Biochemist: The target is endoribonuclease YbeY from Limosilactobacillus fermentum: MELQLRDHTEGKLQPSQERLAEKALAQAAERLDVPEQAEMSLTFVLNPEIRELNRDYRGIDRATDVISFAIEDDDDLANLPAEIRAELPVELGDLVISIDKVTEQALFLNHSADRELGYLLVHGFLHLNGYDHEEPADEEKMFTLQEEILDGLGLSR

The starting minibinder is: EIRIFQDEDGEWYRRIEKTAKGYYTLKYKYNDPDESDLDNATFYIYDEDGNEMVFDKDEAKSFLASL

Backbone model:
Amino acid sequence: MELQLRDHTEGKLQPSQERLAEKALAQAAERLDVPEQAEMSLTFVLNPEIRELNRDYRGIDRATDVISFAIEDDDDLANLPAEIRAELPVELGDLVISIDKVTEQALFLNHSADRELGYLLVHGFLHLNGYDHEEPADEEKMFTLQEEILDGLGLSR
Amino acid sequence: EIRIFQDEDGEWYRRIEKTAKGYYTLKYKYNDPDESDLDNATFYIYDEDGNEMVFDKDEAKSFLASL
């Protein structure tokens, strides 16, 4: 999986956080059997920028922790022969994460900033791959999978 | 087609926490929709049996620290 990483935090993002993001998303992609040609982007921001995005795309004028812009497969593409589909680009979409929210929520929840960052990365990545938590059973499946991936990263509570 | 996911639903945030004592569901609501600060939020924490605890920020933080 190809990851395009962008830093809009004006130097607040730490190199160890970039490495954690690459490791967490690579392990999540492996766990979900994401194709090698799949592409996504990740942009780290501060609260003001994610507030503008939340307002512009969701109509909510408040900072949030993560926004996932998932790209759903076209049904017509699913009807193509398997060997043709394997050559097509796979675009998962985009994640936007506020590092201000990572700090705030880690302190509030009483766990490490690395666990909070890992949680938001994995959670957002599952949304890019069609996971949802609208129903209780879907929620349980999604959070069980998240904790499995986080445990594998050494990021348990 | 593009779908946008975010865990807040208007005034609410929802999350499940795995702890040594089991899973807890955390929900919170900002009392002022223009604030992103938890000082003005109300917290609802549910254990696995669905028992509800209602907290302010300091109470919720203390409870979470006990897990």
């Amino acid at each position: 999986m190809e990851l395009q990483l962008r830093d809009h935090t004006e130097g607040k993002l730490q190199p160890s956080q970039e490495r954690l993001a690459e490791k967490a998303l690579a392990q999540a992609a492996e766990r979900l059997d994401v194709p090698e040609q799949a592409e996504m982007s990740l942009t780290f921001v501060l609260n003001p920028e994610i507030r503008e995005l939340n307002r512009d795309y969701r109509g909510i004028d408040r900072a949030t922790d993560v926004i996932s812009f998932a790209i759903e497969d076209d049904d017509d593409l699913a009807n193509l022969p398997a060997e043709i589909r394997a050559e097509l680009p796979v675009e998962l979409g985009d994640l936007v994460i506020s590092i201000d929210k990572v700090t705030e929520q880690a302190l509030f929840l009483n766990h490490s900033a690395d666990r909070e960052l890992g949680y938001l990365l994995v959670h957002g990545f599952l949304h890019l791959n069609g996971y949802d938590h609208e129903e209780p059973a879907d929620e349980e499946k999604m959070f069980t999978l998240q904790e499995e991936i986080l445990d594998g990263l050494g990021l348990s509570r | 087609e593009i779908r946008i996911f975010q865990d807040e639903d208007g005034e609410w945030y929802r999350r499940i926490e795995k702890t040594a004592k089991g899973y807890y569901t955390l929900k919170y609501k900002y009392n002022d929709p223009d604030e992103s600060d938890l000082d003005n939020a109300t917290f609802y924490i549910y254990d696995e049996d669905g028992n509800e605890m209602v907290f302010d920020k300091d109470e919720a933080k203390s409870f979470l620290a006990s897990l």

Structural biologist: All structures and outcomes here are computed, with each effect judged at a predicted interface rather than measured.

Biochemist: What do the binder loop swaps E35A and S36D do?

Structural biologist: The candidate comes out ahead in the prediction and becomes the parent sequence. E35 only grazes target R62, whereas A35 hydrogen-bonds to it through the backbone, as binder P33 stops doing. D36 trades serine's backbone bond to target K101 for a salt bridge with target R51. Acid plausibly suits this basic patch, but neither swap is isolated.

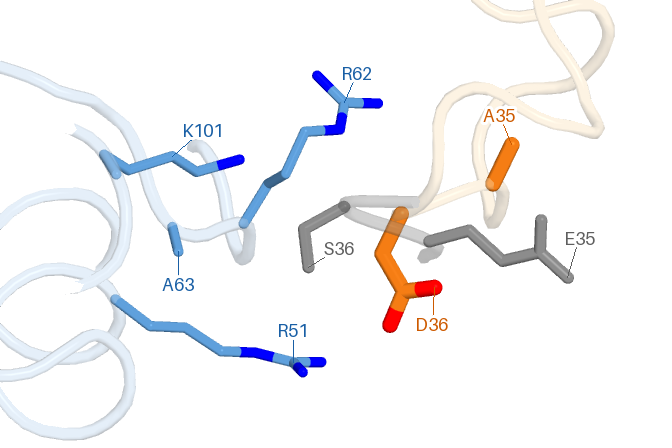
S36D and E35A near target R51, R62, A63 and K101, with old side chains gray, new ones orange and target residues blue. Only one of the repeated predictions is pictured each time, with dashes for its possible hydrogen bonds; the discussion ignores those that don't recur across predictions.

Biochemist: And K61M, in the binder's helix?

Structural biologist: The modelled interface deteriorates sharply. Both side chains rest on target F108, so the local contact doesn't explain it. Elsewhere, binder D7, E17 and K18 lose contacts.

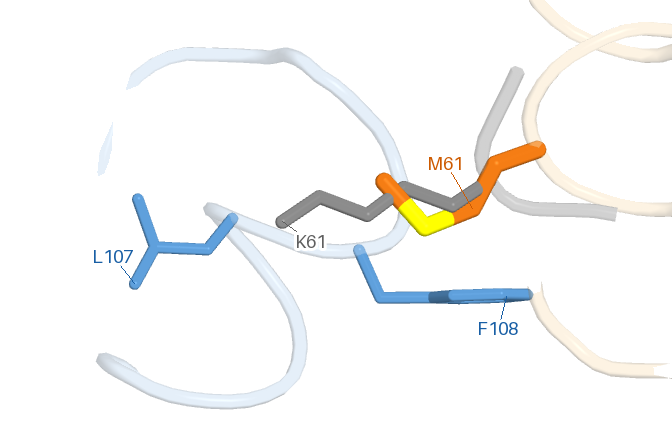
K61M beside target L107 and F108.

Biochemist: What about E17D, in the second strand?

Structural biologist: It is predicted to bind far worse. E17 lies against target L109 and forms salt bridges with target R115 and R157. D17 merely brushes target F143, and the pose shifts. Aspartate keeps the charge but probably lacks the reach.

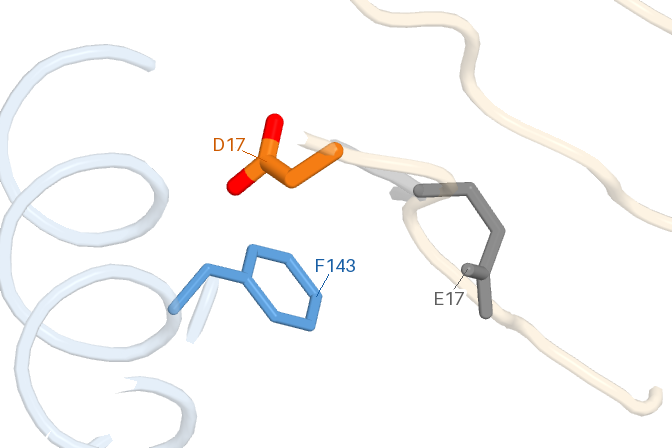
E17D near target F143, with the old binder laid onto the new pose.

Biochemist: Suppose we combine loop swaps D7Y and E8L with Y23L in the third strand?

Structural biologist: That falls far behind in the prediction. Y7 gives up aspartate's hydrogen bonds to target H123 and H133, and L8 loses the backbone bond to target R58. L23 still meets target F143. The lost polar contacts may be responsible.

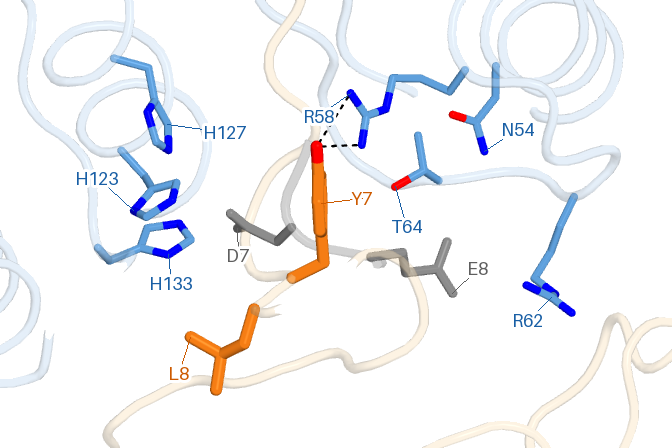
D7Y and E8L near target R58, H123 and H133.

Biochemist: How about R15M in the second strand, with A65V in the helix?

Structural biologist: The prediction is much worse, with no reliable placement of the binder. In the parent sequence, R15 lies against target L109 and Y119 and pairs with target E116, while A65 hardly reaches target N110. Methionine cannot form that salt bridge, though any explanation is tentative.

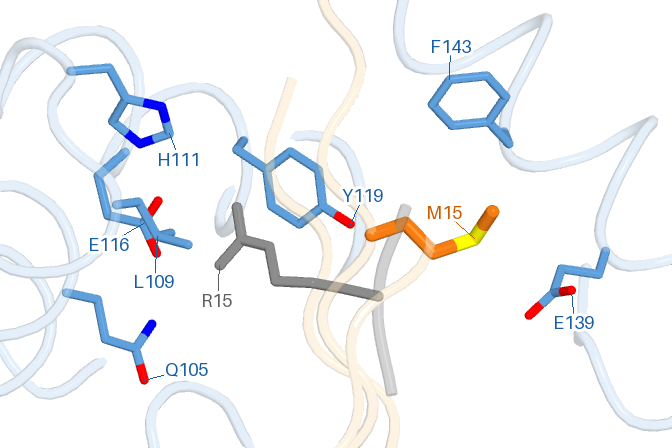
R15M near target L109, E116 and Y119, with the variant laid onto the earlier pose.

Biochemist: What happens with K18E and Y30F, in the second and third strands?

Structural biologist: The modelled interface deteriorates badly. K18 packs against target F143 and E147 and pairs with target D151; E18 instead puts negative charge near E147. F30 keeps tyrosine's contact with target R62, so repulsion at 18 is the likelier cause.

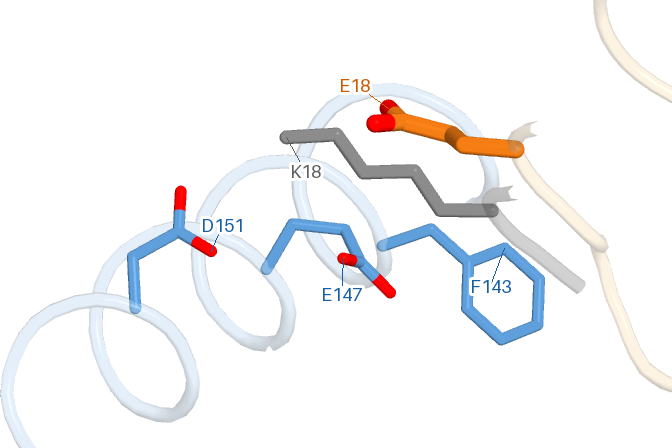
K18E beside target F143, E147 and D151.

Biochemist: And L26W, in the third strand?

Structural biologist: It comes out far behind in the prediction. Tryptophan presses on target F108 and L109, which leucine scarcely reaches, but the pose shifts and binder R15 and E17 lose hold of L109. The ring may be too bulky.

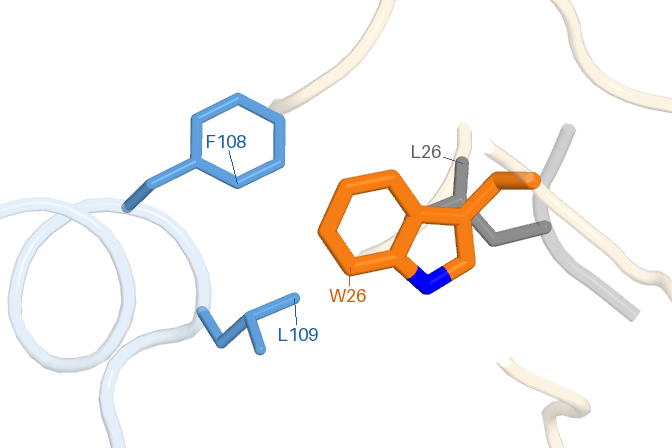
L26W beside target F108 and L109.

Biochemist: What does L64F do in the helix?

Structural biologist: The modelled interface improves, giving a new parent sequence. Like leucine, F64 sits against target F108 and L109 and bonds through its backbone to target R157. Its ring may fill this hydrophobic patch better. Binder E17 also exchanges packing on target L109 for a hydrogen bond to target H111.

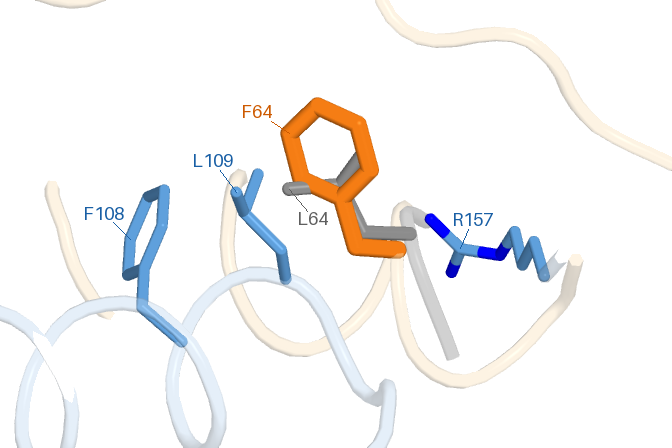
L64F beside target F108, L109 and R157.

Biochemist: What about loop swaps Q6F and D36S, with K57Y in the helix?

Structural biologist: This candidate is predicted to bind better, and all three carry forward. F6 extends glutamine's packing on target R58 to target Y57 and I67. Restored S36 drops the salt bridge with target R51 but hydrogen-bonds to target A63 and K101. The binder's Y57 settles on target F108, which lysine only skims. Added aromatic packing may help, but the credit can't be divided.

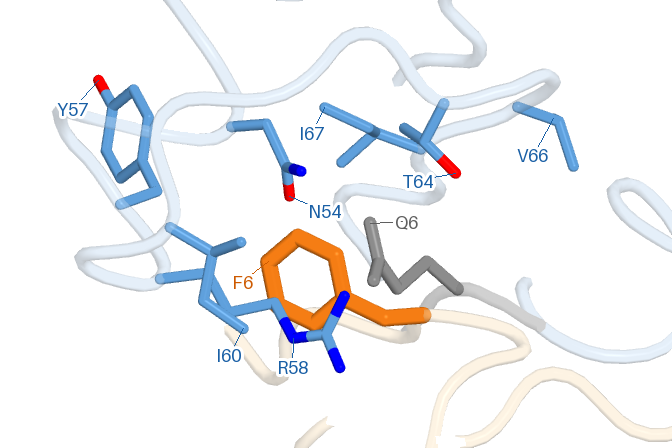
Q6F beside target Y57, R58 and I67.

Biochemist: How do I16L in the second strand and D39S in a loop fare?

Structural biologist: The prediction is about level, so the parent sequence stays. L16 retains isoleucine's packing on target E139 and F143 and adds a backbone bond to target Y119. Neither residue at 39 makes lasting contact.

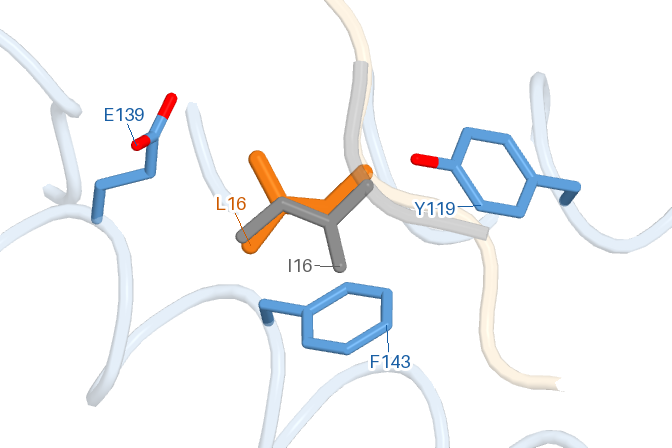
I16L beside target Y119, E139 and F143.

Biochemist: And the strand swaps F5N, R14H and F43L?

Structural biologist: Together they are predicted to bind much worse. N5 keeps the backbone pairing with target S68 and touches target H127, but loses the ring's packing on S68 and A70. H14 turns a salt bridge with target E139 into a hydrogen bond, while L43 still meets target F108. Either loss could matter.

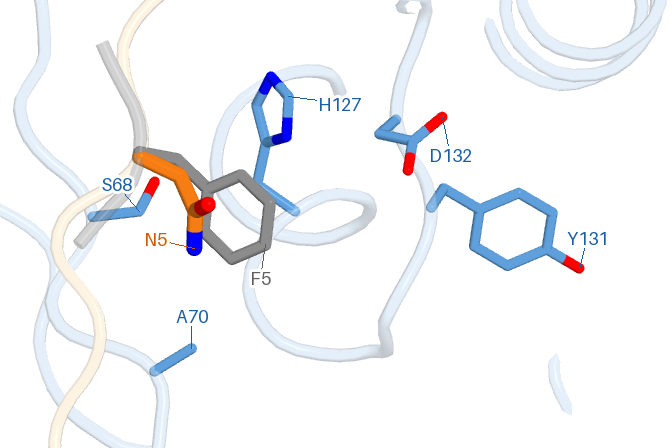
F5N near target S68, A70 and H127.

Biochemist: What about R15K with the loop swap L38H?

Structural biologist: The candidate comes out behind in the prediction. K15 preserves the salt bridge with target E116 and packing on target Y119. H38, however, loses leucine's packing on target E104 and F108 and its backbone bond to E104, making it the stronger suspect.

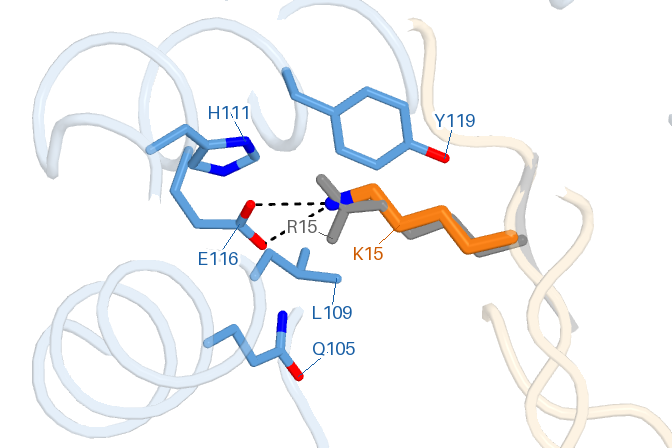
R15K near target L109, E116 and Y119.

Biochemist: And I16L alone?

Structural biologist: The modelled interface is essentially no better or worse. The backbone bond to target Y119 reappears, while binder K18 slips off target F143. Either aliphatic side chain seems adequate.

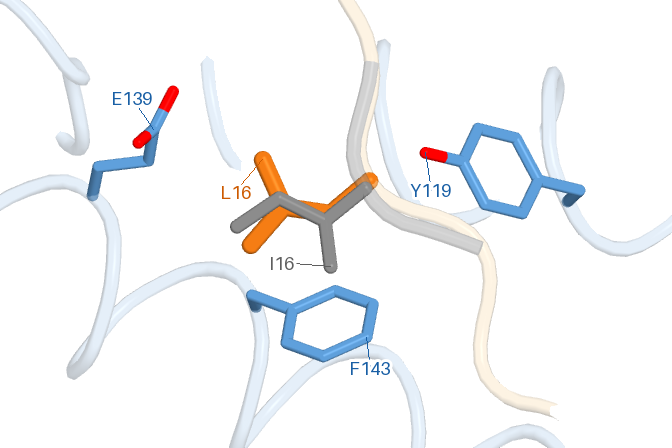
I16L alone, with target Y119, E139 and F143.

Biochemist: What do Y13F and Y30F do in the second and third strands?

Structural biologist: The prediction hardly moves, and neither is kept. F13 loses tyrosine's packing and hydrogen bond with target D65. F30 loses the bond to target K101 but stays against target R62. Both hydroxyls appear dispensable.

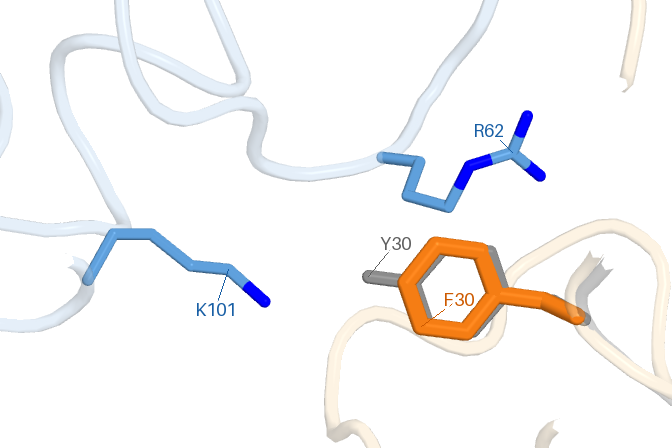
Y30F beside target R62 and K101.

Biochemist: How about Y30E with loop swaps D7E and P33K?

Structural biologist: The modelled interface deteriorates. E7 keeps the hydrogen bond to target H123, E30 gains salt bridges with target R62 and K101, and K33 moves proline's backbone bond from R62 to target R51. Binder A35 and S36 lose hydrogen bonds, so a disturbed loop may outweigh the new charge pairs.

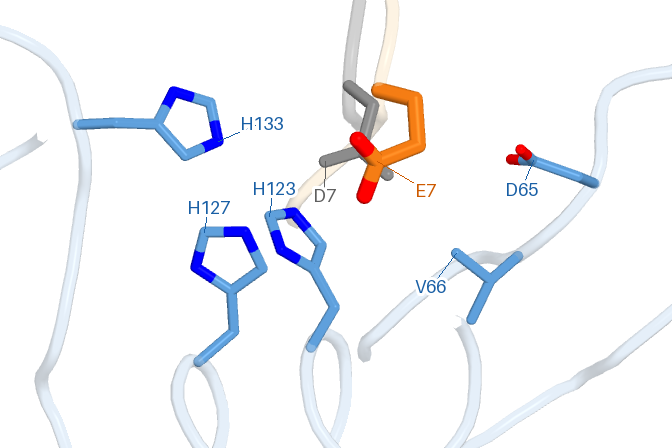
D7E near target D65, V66 and H123.

Biochemist: And strand swaps F5S and F43T, with A35D in the loop?

Structural biologist: They land far behind in the prediction. Like asparagine, S5 keeps the backbone pairing but sheds packing on target S68 and A70. T43 barely reaches target F108, and D35 loses the backbone bond to target R62. Small polar residues probably cover these surfaces poorly.

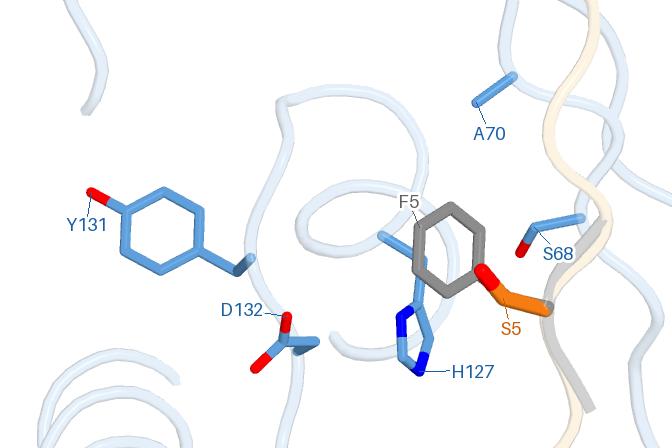
F5S near target S68, A70 and H127.

Biochemist: What about Y13W and I16Y in the second strand, with L67Y at the C-terminus?

Structural biologist: Predicted binding is far worse. W13 loses tyrosine's hold on target D65, Y16 still lies against target E139 and F143, and Y67 loses a faint contact with target R157. Since F13 gives up D65 harmlessly, added bulk is a likelier explanation.

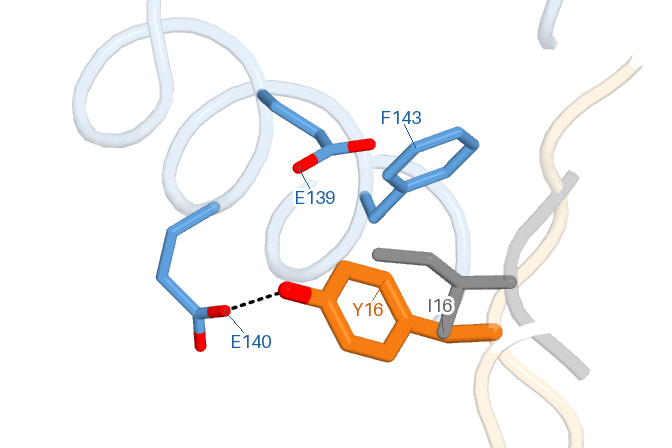
I16Y beside target E139, E140 and F143.

Biochemist: And K18R with loop swaps F6M and A35D?

Structural biologist: This candidate is predicted to bind worse. M6 exchanges target Y57 for N54, and D35 again loses the backbone bond to target R62. R18 adds a salt bridge with target E147 but leaves F143. No single swap can be blamed.

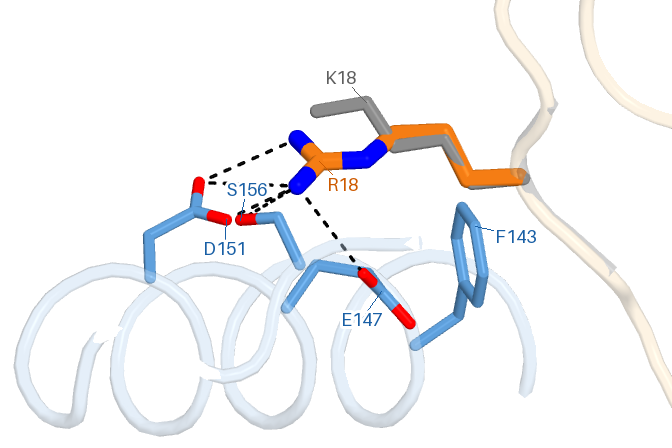
K18R near target F143, E147 and D151.

Biochemist: Which design is best overall?

Structural biologist: The one carrying Q6F, E35A, K57Y and L64F, with S36 restored. It has a confident modelled interface and is predicted to bind far better than the start: EIRIFFDEDGEWYRRIEKTAKGYYTLKYKYNDPDASDLDNATFYIYDEDGNEMVFDYDEAKSFFASL

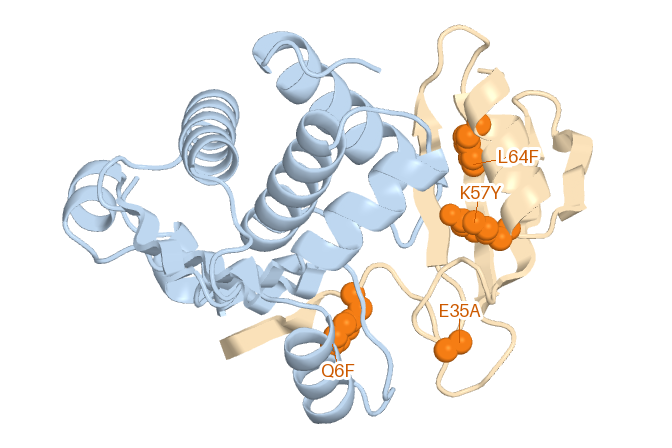
The final complex, with the target pale blue, the binder pale orange and side chains differing from the start as orange spheres.

Biochemist: So what does this target want from a binder?

Structural biologist: The predictions favor a first strand paired with target S68, A70 and E72, with aromatic F5 and F6 alongside. On the binder's second strand, they favor matched charges: R14 for target E139, R15 for E116, a full-length E17 for R115 and R157, and K18 for D151. Position 16 takes isoleucine or leucine.

Around target F108, they favor hydrophobic packing from binder L38, F43, Y57 and F64, with lysine retained at 61. Binder D7 hydrogen-bonds to target H123, and the loop around A35 holds target R62 through backbone bonds.

They disfavor aspartate at 17, methionine at 61 and tryptophan at 26. Less certainly, because these come in combinations, they disfavor acid at 18 or 35, small polar residues at 5, losing the charge at 15, and extra bulk at 13 and 16.